# Nanobody substitutions against GABARAPL2

The target was gamma-aminobutyric acid receptor-associated protein-like 2 (GABARAPL2).

Target sequence: KTWLFRQAFEHRCVESAKIRAKYPDRVPVIVEKVSGSQIVDIDKRKYLVPSDITVAQFMWIIRKRIQLPSEKAIFLFVDKTVPQSSLTMGQLYEKEKDEDGFLYVAYSGENTFGF

Starting nanobody, numbered sequentially rather than by an antibody scheme: QVQLVESGGGLVQPGGSLRLSCAASGFAAAGLDIDIMGWFRQAPGQGLEAVAAIDVFRGSTYYADSVKGRFTISRDNSKNTLYLQMNSLRAEDTAVYYCAALAERDGDYVEIYGYWGQGTLVTVSS

Backbone model:
Amino acid sequence: KTWLFRQAFEHRCVESAKIRAKYPDRVPVIVEKVSGSQIVDIDKRKYLVPSDITVAQFMWIIRKRIQLPSEKAIFLFVDKTVPQSSLTMGQLYEKEKDEDGFLYVAYSGENTFGF
Amino acid sequence: QVQLVESGGGLVQPGGSLRLSCAASGFAAAGLDIDIMGWFRQAPGQGLEAVAAIDVFRGSTYYADSVKGRFTISRDNSKNTLYLQMNSLRAEDTAVYYCAALAERDGDYVEIYGYWGQGTLVTVSS
Repeated sequence: KTWLFRQAFEHRCVESAKIRAKYPDRVPVIVEKVSGSQIVDIDKRKYLVPSDITVAQFMWIIRKRIQLPSEKAIFLFVDKTVPQSSLTMGQLYEKEKDEDGFLYVAYSGENTFGF
Repeated sequence: QVQLVESGGGLVQPGGSLRLSCAASGFAAAGLDIDIMGWFRQAPGQGLEAVAAIDVFRGSTYYADSVKGRFTISRDNSKNTLYLQMNSLRAEDTAVYYCAALAERDGDYVEIYGYWGQGTLVTVSS
């Protein structure tokens, strides 16, 4: 378990660095469902996102990936906080990226993280 | 090759109507699925303003406050063509109108790409 954690972290660091070097105008994003949320699971977790699109635009893409009916709500969280929808994904990345170089975004059908 | 090509711009009097078209081509051949399409405009000496957008999957729409009730965005899935119906045109609607798309390619990562057309000029003048 400790061996898997160390290897996985190093691998993610190398992977994110390669992406950032090859695609300086894009940011690597991992999308996960908030544990316990009733919303449908996303089919793909890994995204390369242009730095200049907004959180709002990215949310529309996520709605499409999970085929969420237009009347259903979706909420995005970064580190348990709702990001401002007018931020660009590049701005969000620089503020909230993980030590491994990925931006982790959680989604939920409820406006509460974890509860 | 991936392209967005606008048409339908021109000169029109205040109160008139125009319909803009944007033909999208080459996306499927490039392995790209279009997620969002929209219209932006830029008046002389101004920045880009988002005018309207449509979610390709559900058909959900967005309109800038300045055009609500006057403009209608729509899309023909069979022809992969985006439209902007502009009614009750005003002098302040004068601008170059750009079609734009966000598309994605599946792979190990979902790669998101932005595309722009060349623009079409709309002039609203007596």

All structures and outcomes were computed, and none was measured in an experiment.

## CDR3 and the target strand around Tyr47

The first variant, E104F, was far inferior by the score to the starting design, which served as the reference. The binder's Glu104 had formed a salt bridge with the target's Arg65, a pairing that phenylalanine cannot make. That loss was a plausible cause, although the variant could not be placed reliably on the target.

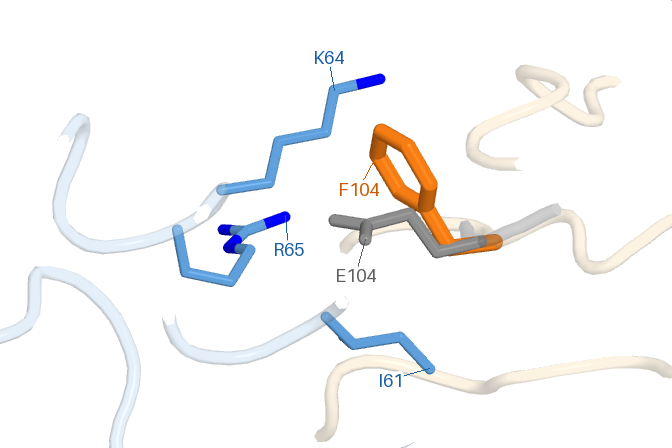
E104F beside the target's Ile61, Lys64 and Arg65, with the old side chain in gray, the new one in orange and target residues in blue. Throughout, dashed lines are the polar contacts of just the one model drawn; a bond that most other predictions lack is treated as absent in the text.

T61F and Y109D together were predicted to destabilize the complex severely. The binder's Tyr109 had hydrogen-bonded to the target's Glu15 and nestled among Ile19, Lys46, Tyr47, Leu48 and Phe102, whereas Thr61 in CDR2 had only grazed the target's Trp60. Aspartate would put a negative charge in a largely hydrophobic pocket next to Glu15. With two substitutions and no trustworthy model, however, neither could be blamed alone.

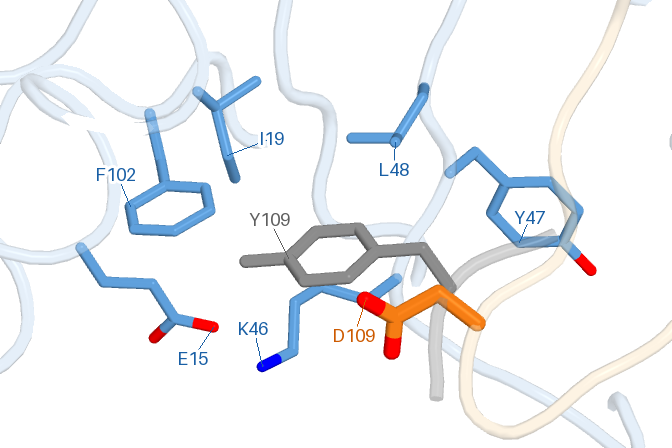
Y109D among the target's Glu15, Ile19, Lys46, Tyr47, Leu48 and Phe102.

G107R left the score essentially unchanged and was not kept. Arginine, like glycine, hydrogen-bonded to the target's Lys44 through its backbone, so that contact did not require a particular side chain. The binder's Asp106 gained a salt bridge to the same lysine without evident benefit.

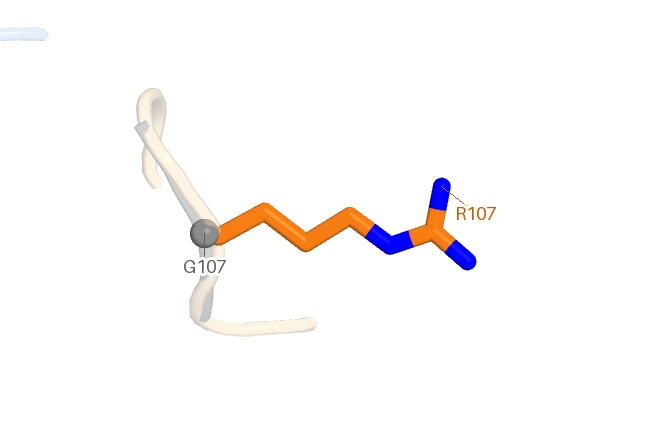
G107R, with no target residue close enough to be drawn.

With Y109L, the design became far inferior by the score, and no dependable binding mode emerged. Leucine is hydrophobic but lacks both the ring that had filled the pocket and the hydroxyl suited to the target's Glu15. Hydrophobicity alone was apparently not enough here.

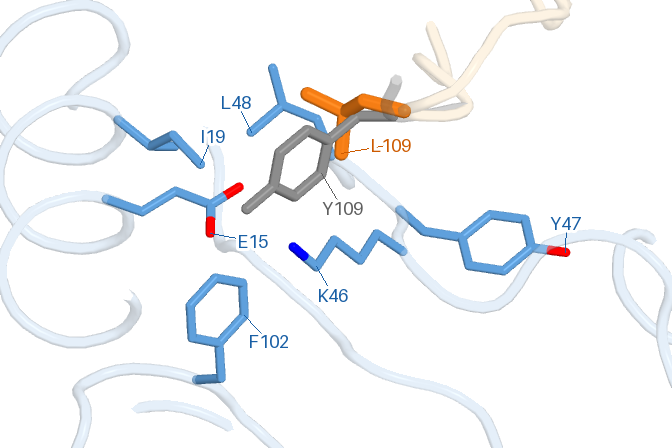
Y109L in the pocket that includes the target's Glu15, Ile19, Leu48 and Phe102.

V110L scored level with the reference, so valine stayed. Both residues lay against the target's Lys44 and Tyr47 and paired with the backbone of Lys46 and Leu48, as in a β-sheet. Leucine also reached the target's Arg65, and the binder's Asp106 and Asp108 picked up polar contacts to Lys44. The preserved backbone pairing probably mattered more than these additions.

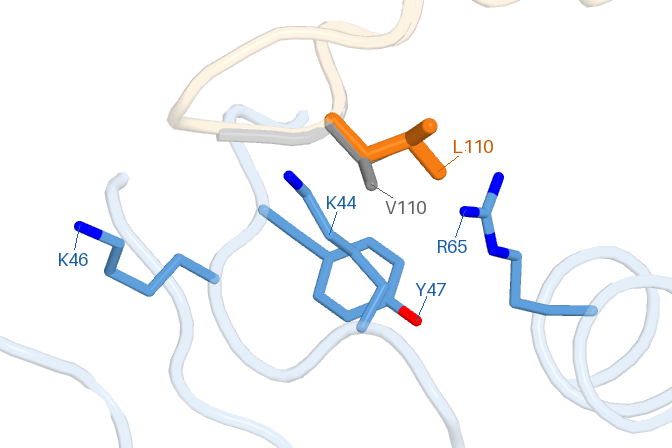
V110L next to the target's Lys44, Lys46, Tyr47 and Arg65.

## The Trp60 helix and the neighboring strand

Y62Q, in CDR2, was predicted neither to stabilize nor to destabilize the complex, and it was not adopted. Glutamine rested against the target's Trp60 as tyrosine had, suggesting that this contact did not need an aromatic partner.

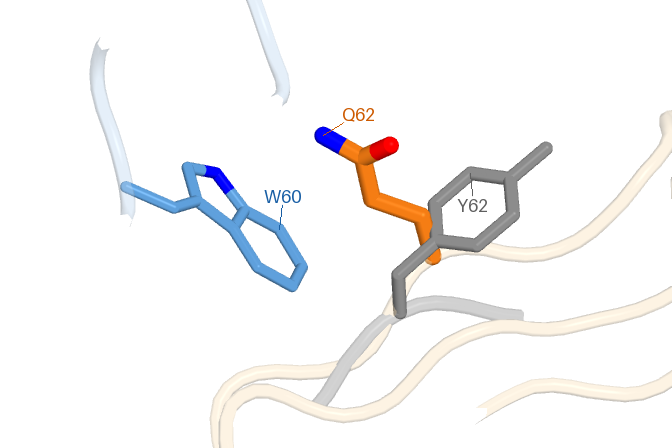
Y62Q beside the target's Trp60.

Combining Y109I with V110P gave a variant that was far inferior by the score. It had no reliable placement in which to check the pocket contacts or strand pairing. Proline lacks the amide hydrogen used in such pairing, making it a reasonable suspect, but the tyrosine ring was lost at the same time.

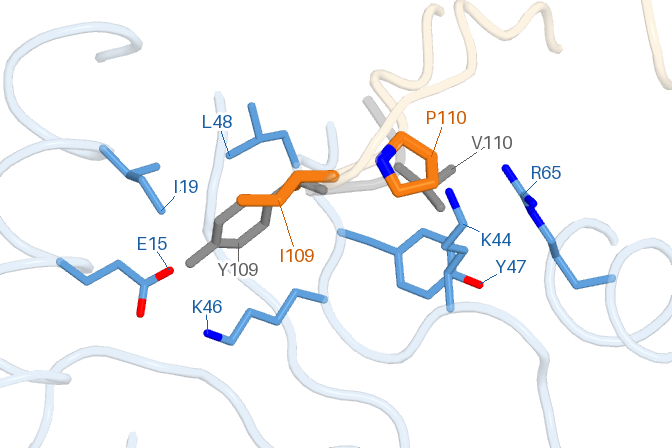
Y109I and V110P with the target's Glu15, Ile19, Lys44, Lys46, Tyr47, Leu48 and Arg65.

D35Y, in CDR1, was predicted to destabilize the complex. Aspartate had touched Ile61 and formed a salt bridge with Lys64 on the target helix, while tyrosine kept only the Ile61 contact. The binder's Leu102 and Ile112 also lost touch with the target's Gln57 and Phe58, respectively. A small acid seemed to suit this basic stretch better than a bulky ring.

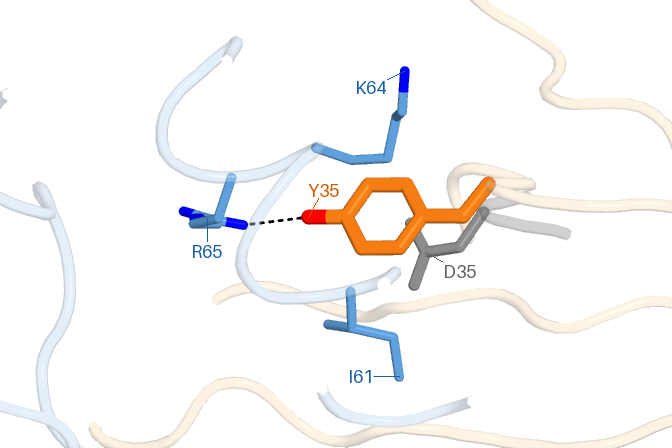
D35Y near the target's Ile61, Lys64 and Arg65.

The pair Y109I and Y113Q made no real difference to the score and was not carried forward. Isoleucine still met the target's Lys46, Tyr47 and Leu48 but missed Glu15, Ile19 and Phe102. Gln113 only brushed the target's Arg26, on which tyrosine had leaned, and Pro50. The binder's Asp108 lost both its salt bridge to Lys46 and its unfavorable proximity to Glu15.

The contacts did not explain why this pair was tolerated when Y109L was not. The result did strengthen the suspicion against proline in the earlier Y109I variant.

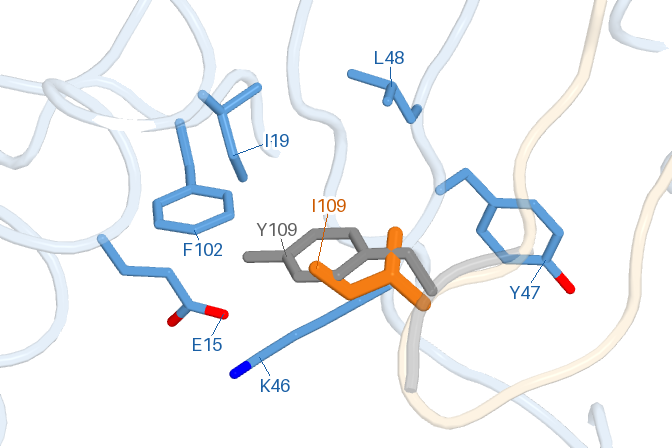
Y109I among the target's Glu15, Ile19, Lys46, Tyr47, Leu48 and Phe102.

E111V was neutral by the score, and the starting design remained the reference. Valine kept glutamate's contact with the target's Leu48 and added one with Arg26, while the binder's Tyr109 sat less closely against Glu15. The charge at position 111 thus appeared dispensable.

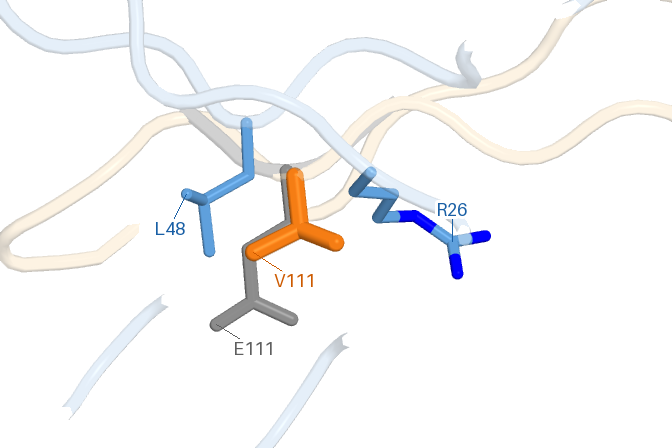
E111V beside the target's Arg26 and Leu48.

## The regions around the target's Lys64 and Arg26

A30L with F57G proved superior by the score, and this variant became the new reference. Position 30 in CDR1 made no lasting target contact before or after. In CDR2, Phe57 had lain against the target's Lys64 and Gln67, whereas glycine hardly reached Lys64. The binder's Glu111 also lost its contact with Leu48. These losses did not account for the gain. A change in loop shape or flexibility may have helped, but neither substitution was tested alone.

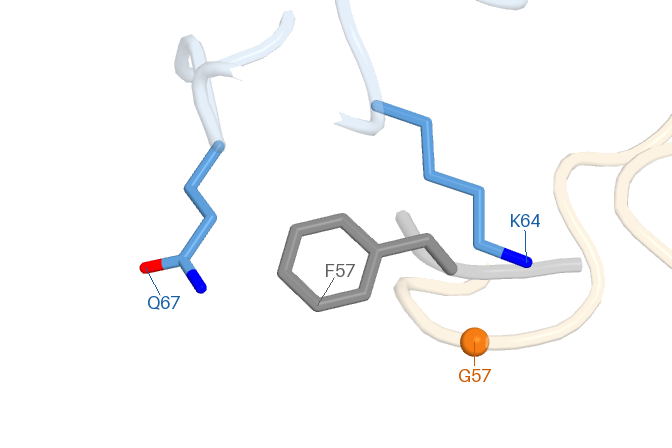
F57G near the target's Lys64 and Gln67.

On that background, Y113G was predicted to destabilize the complex greatly, leaving no credible bound arrangement. Tyrosine had rested on the target's Arg26. Since glutamine had been tolerated here alongside Y109I, the cause may have been glycine's flexibility or its complete lack of a side chain, more than the missing ring.

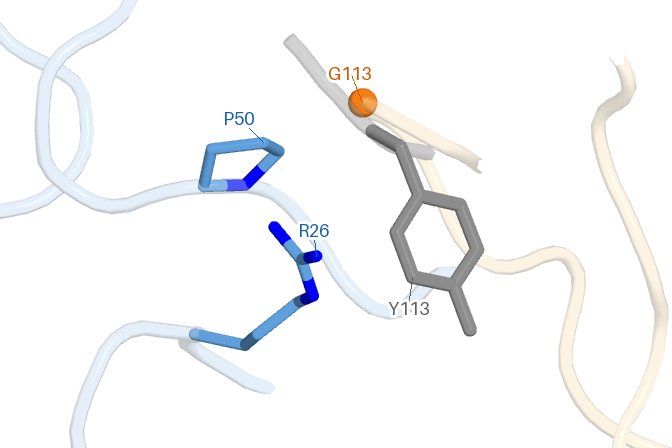
Y113G beside the target's Arg26 and Pro50.

I34Q, in CDR1, was far superior by the score and joined A30L and F57G in the reference. Ile34 had made a backbone hydrogen bond to the target's Lys64, yet glutamine had no persistent target contact.

Elsewhere, the binder's Ile36 gained contacts with the target's Ile61 and Lys64, and framework Phe40 reached the target's Ala56. The binder's Asp55 and Tyr62 left Trp60, and Gly107 lost its bond to Lys44. The benefit was therefore probably indirect, perhaps from seating hydrophobic side chains more closely on the helix.

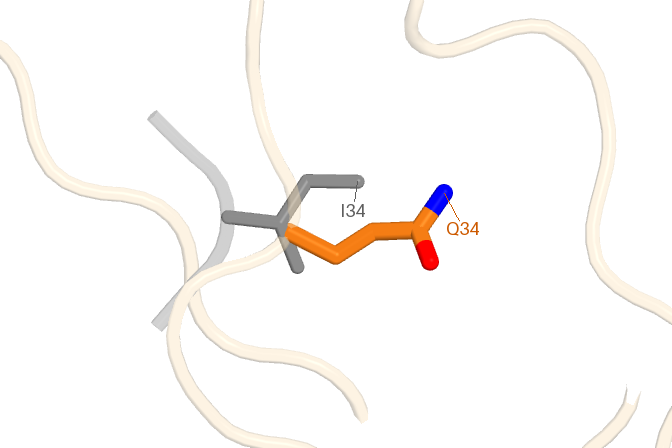
I34Q, with no target residue near enough to be shown.

## CDR3 and the helix-facing surface

R105E, in CDR3, was inferior by the score and was discarded. Arginine had made no consistent target contact, and glutamate merely skimmed the target's Lys44, but the whole binder shifted. Its Phe40 moved from the target's Ala56, Gln57 and Trp60 to Ile53, while its Leu48 and Asp55 met the target's Asp52 and Trp60, respectively. The charge reversal may have altered an already acidic loop and so displaced the framework from the helix.

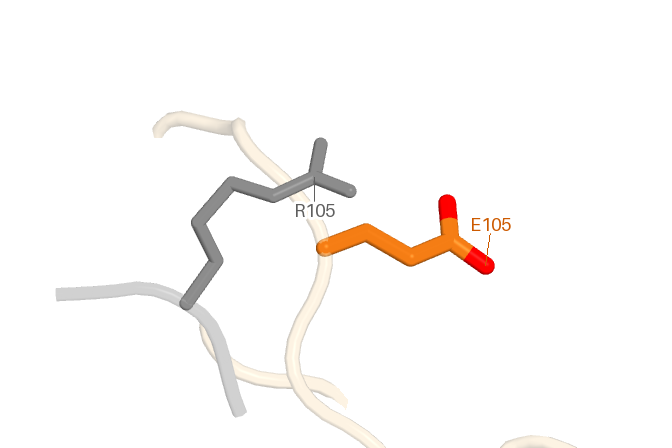
R105E, with the old binder laid onto the new pose and no target residue close enough to be drawn.

Together, I36Y and Y109F were predicted to destabilize the complex, so the reference stood. Phe109 kept the pocket packing but could not hydrogen-bond to the target's Glu15. Tyr36 gained a hydrogen bond to the backbone of the target's Trp60 but no longer touched Ile61.

Among other changes, the binder's Asp35 and Asp55 gained polar contacts to Lys64, while its Phe40, Thr61 and Glu104 lost contacts with the target's Ala56, Ser70 and Ile61, respectively. The missing hydroxyl, the extra bulk at the helix or both could have been responsible.

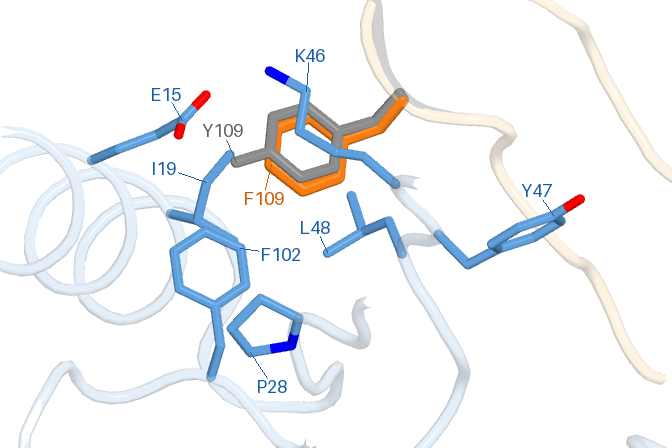
Y109F among the target's Glu15, Ile19, Pro28, Lys46, Tyr47, Leu48 and Phe102.

## The whole interface

The best design carried A30L, I34Q and F57G. It was far superior to the start by the score, and its interface was predicted with confidence.

Final sequence: QVQLVESGGGLVQPGGSLRLSCAASGFAALGLDQDIMGWFRQAPGQGLEAVAAIDVGRGSTYYADSVKGRFTISRDNSKNTLYLQMNSLRAEDTAVYYCAALAERDGDYVEIYGYWGQGTLVTVSS

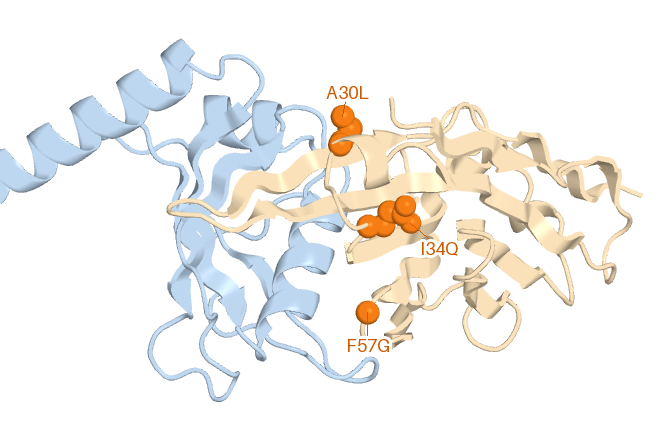
The final complex, with the target in pale blue, the binder in pale orange and the side chains changed by A30L, I34Q and F57G as orange spheres.

The predictions favored a CDR3 that paired with the target's Lys46 and Leu48 through the backbones of Val110 and Ile112. On that strand, Tyr109 filled the pocket by the target's Glu15, Ile19 and Phe102, while Ile112, never varied, supplied a hydrophobic side chain to Pro50, Phe58 and Ile61. Position 110 accepted valine or leucine, and positions 62, 107 and 111 tolerated the substitutions tried.

The favored models also matched the target's basic residues with acids: Asp35, Glu104 and Asp106 faced Lys64 or Arg65, and Asp108 faced Lys46. The binder's hydrophobic Ile36, Phe40 and Leu102 covered the helix around Trp60. The retained substitutions themselves made little or no contact, so they probably acted through how the binder sat.

The predictions argued against aromatics in place of Asp35 or Glu104, leucine at 109, glycine at 113 and charge reversal at 105. Aspartate or phenylalanine at 109, proline at 110, tyrosine at 36 and phenylalanine at 61 also warranted caution, although each was tested only as part of a pair.